The target is the FKBP-type peptidyl-prolyl isomerase domain of trigger factor from Thermodesulfovibrio yellowstonii.

Target sequence: EDLVVIDYTTDIGKEAKDYIYKLGAGPFPEDFSKAIEGKKKDETFSVTIDFPEDSIADFAGKKVNFEITIKEVKRRQNI

Starting binder, an 84-residue minibinder: SIEKLIKSLKKLILKFIRDEKDSNKYVNSIKELLNILKTKVKKIKDPKLKKIYEPEVNNLVDIVETVVEIAEDEEEAKKLKLHQ

The site spans target strand residues Leu3, Val5, Ile20, Lys22, Glu72, Val73 and Lys74, and loop residues Glu1, Asp18, Arg75, Arg76, Gln77 and Ile79. The binder faces it mainly with helices 1 and 3. All structures and binding effects here are computed, not measured. Each variant is built on the reference, the best design so far, and its edits carry forward only if it is predicted to bind better.

The first variant combines I70M and L82Q in helix 3. Binder Ile70 rests against target Leu3, Lys74, Arg75 and Arg76, while binder Leu82 has no lasting contact. Outcome: predicted on par with the reference. The methionine keeps most of these neighbors, trading target Arg75 for Asp2, and the glutamine stays off the target. Another sizeable nonpolar side chain apparently serves at position 70.

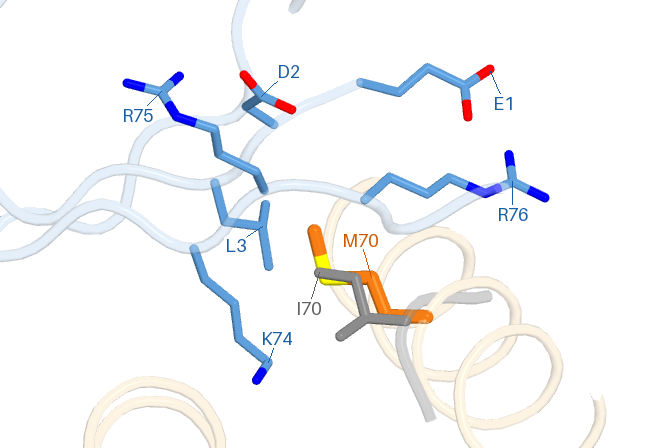
I70M beside target Leu3, Lys74, Arg75 and Arg76, with the old side chain gray, the new one orange and target residues blue. Throughout, dashed lines are the polar contacts of just the one model drawn; the description keeps to bonds found in a majority of the models.

K10Y and L14F change helix 1, where binder Lys10 touches target Ile20 and binder Leu14 covers target Val5, Asp18 and Ile20. The substitutions reduce predicted affinity. The tyrosine only grazes target Ile20, the phenylalanine loses it, and binder Arg18 gives up its salt bridges. The rings may fit this surface poorly.

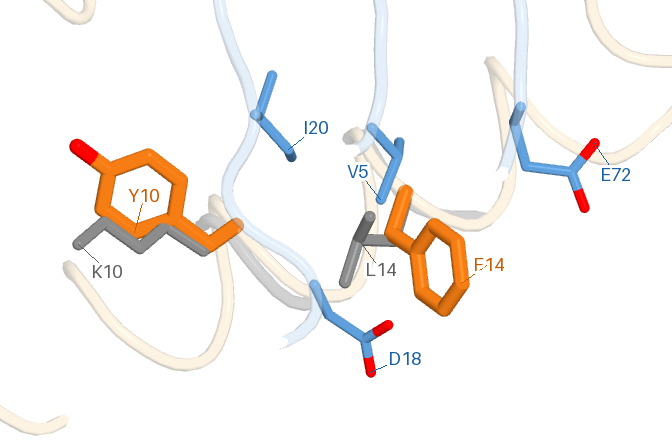
L14F and K10Y with target Val5, Asp18, Ile20 and Glu72.

Next come I17L and I63R. Binder Ile17, in helix 1, contacts target Leu3, Val5, Glu72 and Lys74; binder Ile63, in helix 3, contacts target Leu3 and Ile20. Predicted affinity class: severely compromised. The leucine loses target Glu72. The arginine hydrogen-bonds to the backbone of target Ile20 but leaves Leu3. A charge beside this hydrophobic patch is plausibly costly, though the leucine's different branching may also matter.

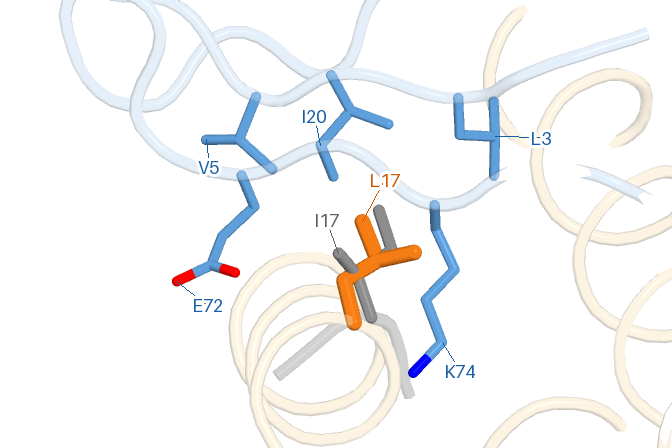
I17L with target Leu3, Val5, Ile20, Glu72 and Lys74.

I17R is paired with E76F. Binder Ile17 sits over target Leu3 and Val5, and binder Glu76, in helix 3, touches target Ile79. This variant is dropped, with far weaker binding expected. The model finds no reliable placement for the binder, so new contacts cannot be read. Forcing a charge onto the nonpolar strand residues is a possible cause.

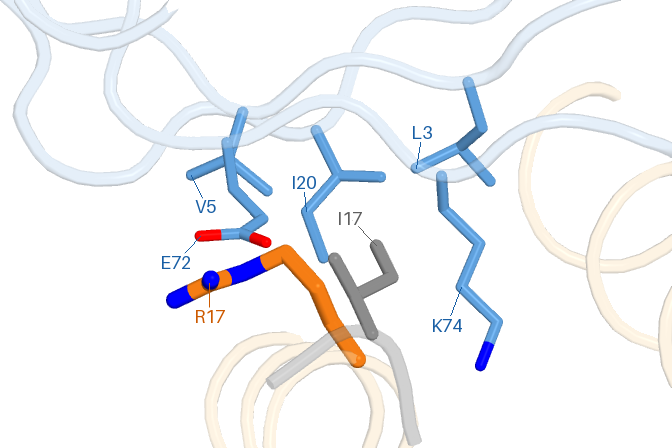
I17R with target Leu3, Val5, Ile20, Glu72 and Lys74.

S23D alters helix 2, where binder Ser23 just reaches target Lys74, and I70D replaces the isoleucine lying between target Leu3 and Arg76. Relative to the reference, modelled binding falls. Binder Asp23 forms a salt bridge with target Lys74, and binder Asp70 with target Arg76, but position 70 loses its packing and binder Glu74 its own bridge to target Lys74. The new charge pairs seem a poor exchange for nonpolar contact.

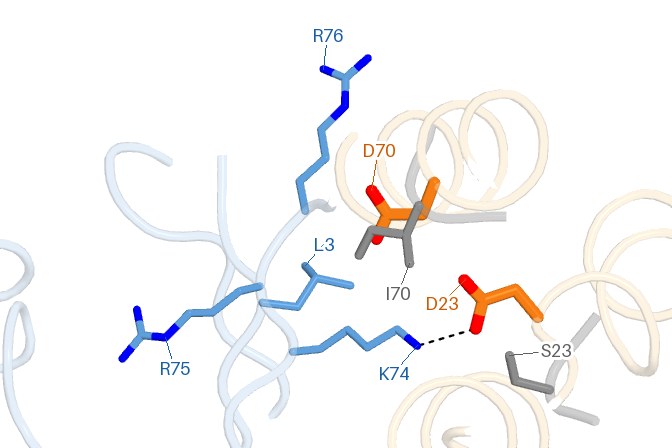
I70D and S23D with target Leu3, Lys74, Arg75 and Arg76.

I17W and E76Q revisit binder Ile17, on target Leu3 and Val5, and binder Glu76, on target Ile79. Outcome: predicted far looser than the reference. The tryptophan reaches target Val73 but loses Val5, the glutamine makes no lasting contact, and binder Ile70 comes off target Leu3. The bulky ring probably disturbs the neighboring fit.

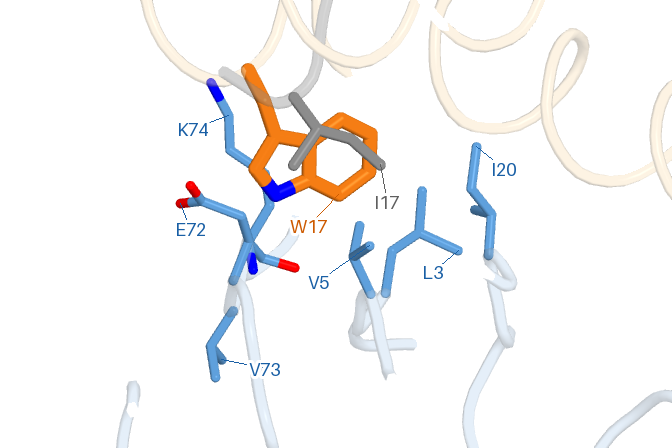
I17W with target Leu3, Val5, Glu72, Val73 and Lys74.

K10T comes with D62N. Binder Lys10 touches target Ile20, and the backbone of binder Asp62, in helix 3, hydrogen-bonds to target Lys22. The pair is neutral for predicted affinity. The threonine makes only slight contact, suggesting that position 10 contributes little. The asparagine keeps the hydrogen bond, as suits a main-chain interaction.

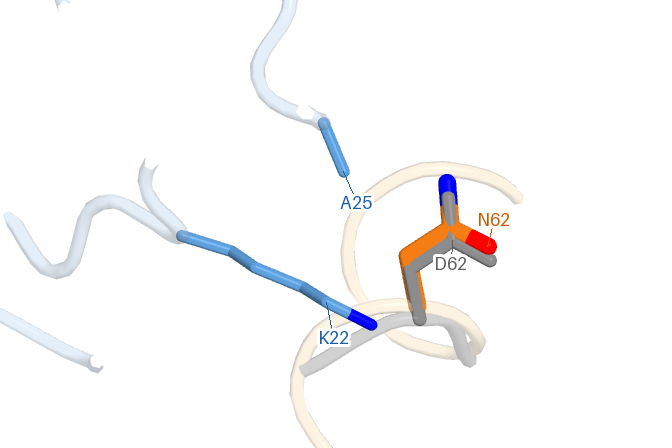
D62N with target Lys22 and Ala25.

L14A and I70T shorten binder Leu14, which spans target Val5, Asp18 and Ile20, and binder Ile70, which reaches target Leu3. Predicted affinity class: compromised. The alanine merely brushes target Val5, and the threonine retains only target Lys74. Binder Ile63 also loses target Leu3, and binder Arg18 its salt bridges. The smaller side chains likely leave the hydrophobic patch underfilled.

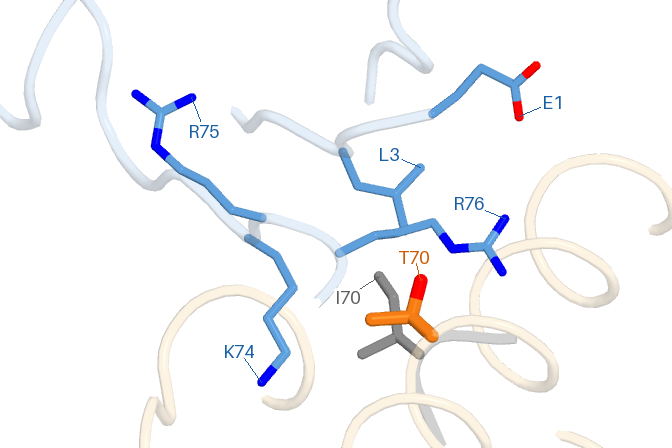
I70T with target Leu3, Lys74, Arg75 and Arg76.

E74R and A77E lie in helix 3. Binder Glu74 forms a salt bridge with target Lys74, and binder Ala77 skims target Gln77 and Ile79. The prediction is no gain and no loss. The arginine puts a like charge near target Lys74 but hydrogen-bonds to the backbone of target Arg75, and both new residues touch target Gln77. The backbones of binder Phe16 and Asp19 also engage target Lys74, perhaps offsetting the lost bridge.

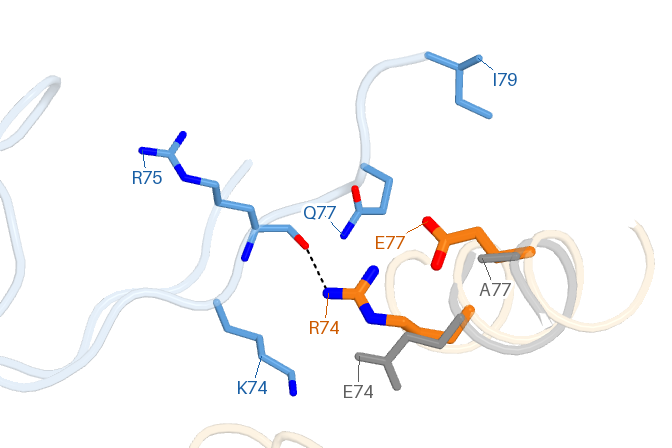
E74R and A77E with target Lys74, Arg75, Gln77 and Ile79.

D73E is combined with E76I. Binder Asp73, in helix 3, forms a salt bridge with target Arg76 and a hydrogen bond to the backbone of target Gln77; binder Glu76 touches target Ile79. Modelled binding improves, and this variant becomes the reference. The longer glutamate keeps those interactions and also reaches target Ile79, which the new isoleucine meets with a nonpolar surface. Binder Asp62 gains a salt bridge to target Lys22, while binder Leu80 leaves target Ile79. Better packing around that residue is a plausible reason, though neither edit is tested alone.

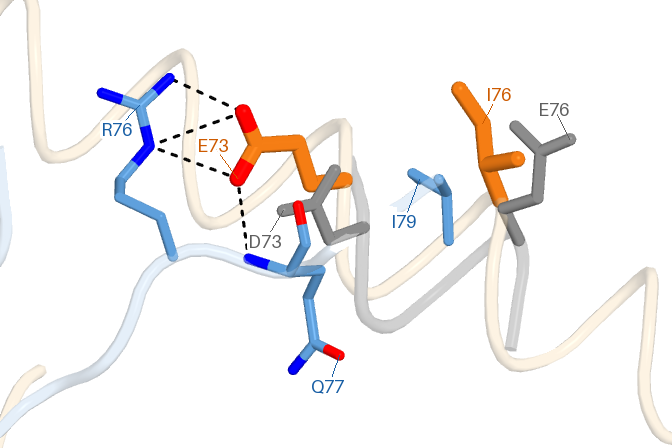
D73E and E76I with target Arg76, Gln77 and Ile79.

I70N and E73L replace binder Ile70, on target Leu3, Lys74 and Arg76, and binder Glu73, bonded to target Arg76 and Gln77. Outcome: predicted looser than the reference. The asparagine loses target Leu3 and only grazes its other neighbors. The leucine lies along the target loop but can form neither the salt bridge nor the hydrogen bond. Each position seems to have received the chemistry the other needs.

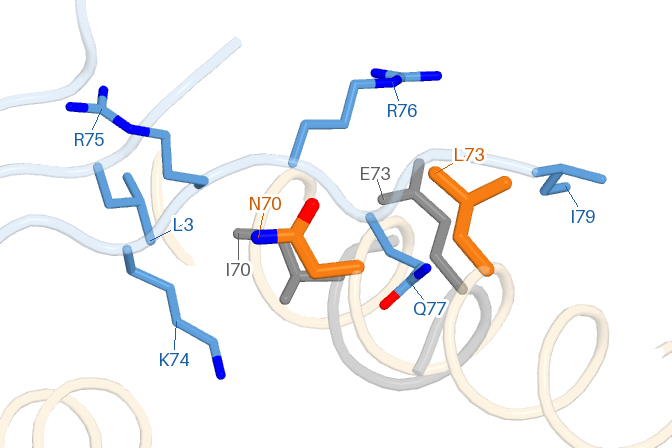
E73L and I70N with target Leu3, Lys74, Arg76, Gln77 and Ile79.

I17K and I70A exchange two binder isoleucines that share target Leu3 and Lys74. The substitutions sharply reduce predicted affinity. No trustworthy bound arrangement emerges, so contacts cannot explain the result. Adding charge at one position and removing bulk at the other presumably undermines the hydrophobic center.

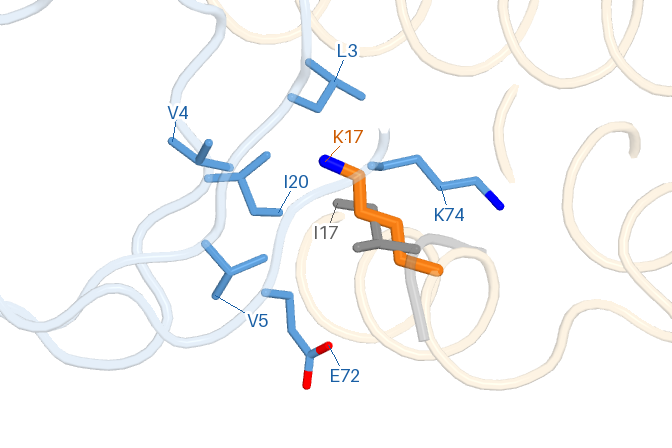
I17K, laid onto the earlier design's pose, with target Leu3, Val5, Ile20, Glu72 and Lys74.

D19G changes a binder loop residue that lightly touches target Lys74, and V27I a helix 2 residue with no lasting contact. Predicted affinity class: unaltered. Neither new residue engages the target, and although binder Leu14 slips off target Asp18, these positions appear peripheral.

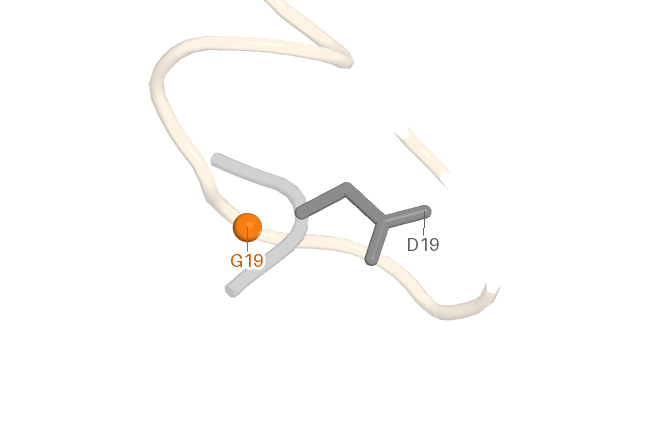
D19G, with no target residue close enough to be drawn.

T66Q and I76F are both in helix 3. Binder Thr66 lies against target Leu3 and hydrogen-bonds to target Lys22; binder Ile76 meets target Ile79. The variant is dropped, with weaker binding expected. The glutamine bonds to the backbone of target Glu1 instead of Lys22, and binder Asp62 loses its salt bridge to that lysine. The phenylalanine still touches target Ile79. A looser hold on target Lys22 may be responsible.

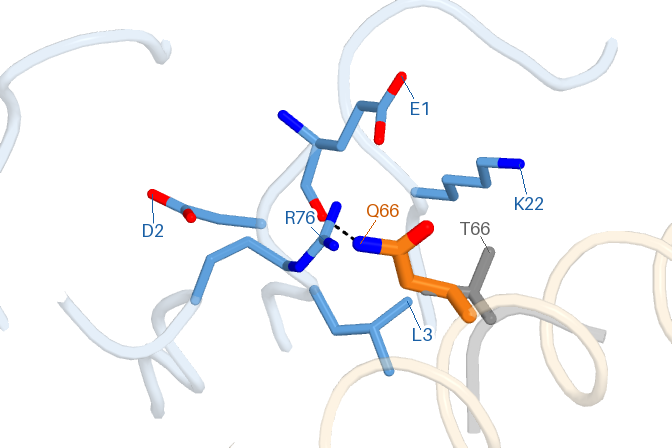
T66Q with target Glu1, Leu3, Lys22 and Arg76.

E73Q and E74D alter binder Glu73, paired with target Arg76, and binder Glu74, paired with target Lys74. Modelled binding declines relative to the reference. The glutamine still touches target Arg76, but without a salt bridge or the hydrogen bond to target Gln77. The shorter aspartate no longer pairs with target Lys74. Since the earlier variant carrying E74R held level, position 73 is the likelier source of the loss.

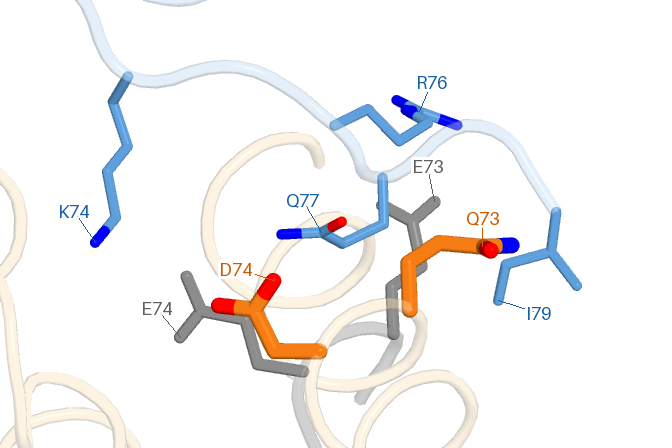
E73Q and E74D with target Lys74, Arg76, Gln77 and Ile79.

N59D and I76D also sit in helix 3. Binder Asn59 brushes target Tyr19 and Gly26, and binder Ile76 rests on target Ile79. Outcome: predicted looser than the reference. Binder Asp59 has no lasting contact, binder Asp76 hardly reaches target Ile79, and binder Lys10 leaves target Ile20. A short, charged side chain is probably a poor partner for target Ile79.

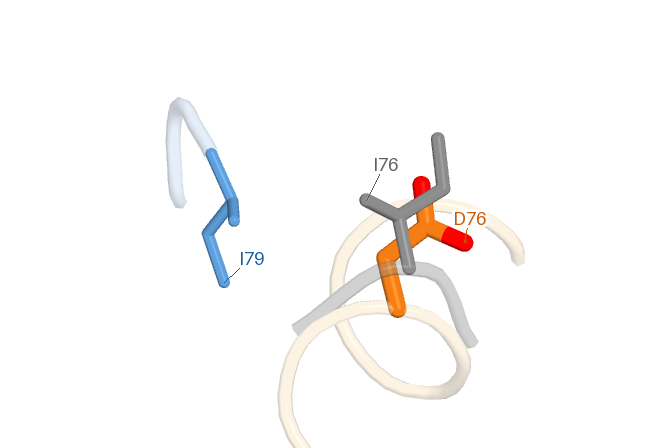
I76D with target Ile79.

I63W is paired with E74H. Binder Ile63 covers target Leu3 and Ile20, and binder Glu74 bridges to target Lys74. The substitutions greatly reduce predicted affinity. The tryptophan keeps only target Ile20, while the histidine turns to the backbone of target Arg75 and to Gln77. Helix 1 also loses contacts with target Ile20 and Glu72. The histidine's contacts resemble those of the tolerated arginine, so suspicion falls on bulk at position 63.

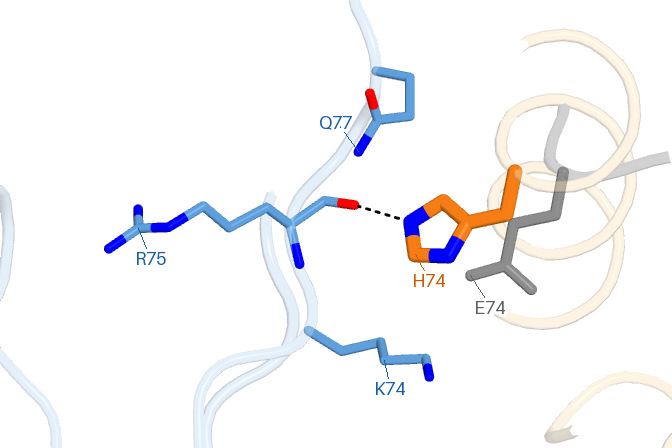
E74H with target Lys74, Arg75 and Gln77.

R18A and V67A trim binder Arg18, in helix 1, which forms salt bridges with target Asp18 and Glu72, and binder Val67, in helix 3, which grazes target Leu3. Predicted affinity class: improved, and this variant becomes the reference. Binder Ala18 still touches target Glu72, binder Ala67 remains marginal, and the backbone of binder Asp19 gains a hydrogen bond to target Lys74. The contacts do not readily explain the gain. Exposed salt bridges can be worth little, and smaller residues may let the helices settle, but neither edit is isolated.

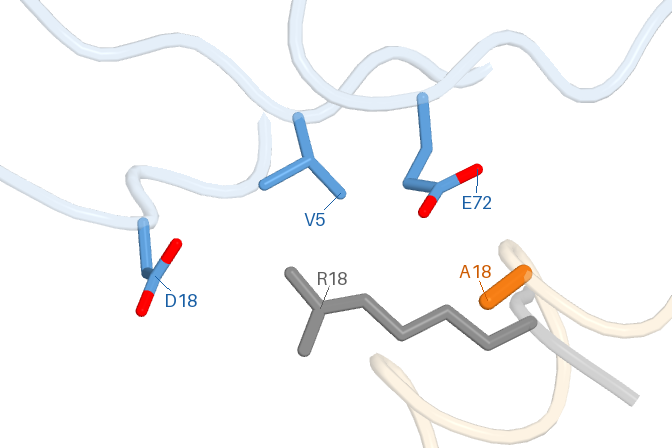
R18A with target Val5, Asp18 and Glu72.

A18E comes with E74I. Binder Ala18 touches target Glu72, and binder Glu74 bridges to target Lys74 and touches Gln77. The prediction is no gain and no loss. The new glutamate sits by the like-charged target Glu72, and the isoleucine keeps only target Gln77. Charge pairing appears to matter little at either position.

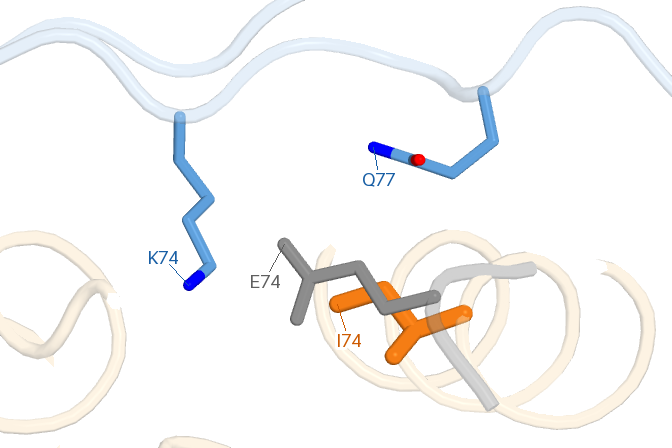
E74I with target Lys74 and Gln77.

The best design overall carries R18A, V67A, D73E and E76I. Its interface is modelled with confidence, and it is predicted to bind far better than the start.

Final sequence: SIEKLIKSLKKLILKFIADEKDSNKYVNSIKELLNILKTKVKKIKDPKLKKIYEPEVNNLVDIVETAVEIAEEEEIAKKLKLHQ

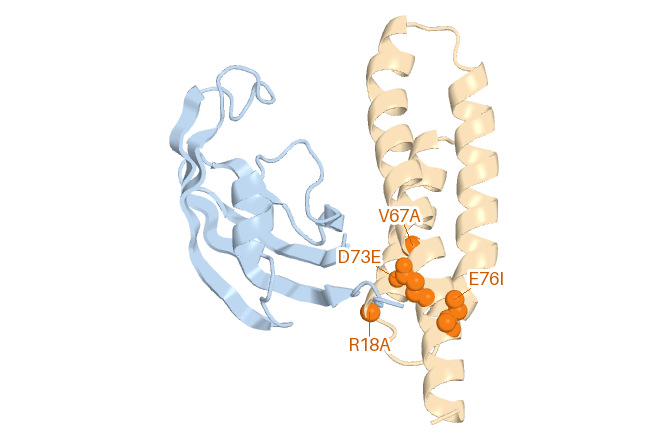
The final complex, with the target pale blue, the binder pale orange and side chains that differ from the start as orange spheres.

Because the edits come in pairs, preferences at single positions are inferences. The predictions favor medium-sized aliphatic side chains over target Leu3, Val5 and Ile20, supplied by binder Leu14, Ile17, Ile63 and Ile70. Every variant altering position 17 or 63 fares far worse, even the one with leucine at 17, whereas position 70 accepts methionine. Around this center, they favor binder Thr66 bonded to target Lys22, a glutamate at binder position 73 reaching target Arg76 and the Gln77 backbone, and an isoleucine at binder position 76 against target Ile79.

Binder positions 18 and 74 do not seem to need their salt bridges, and the best design has alanine at 18 and 67. The predictions argue against aromatic rings at binder positions 14, 17 and 63, charged or undersized side chains over the hydrophobic patch, and removing the acid at binder position 73.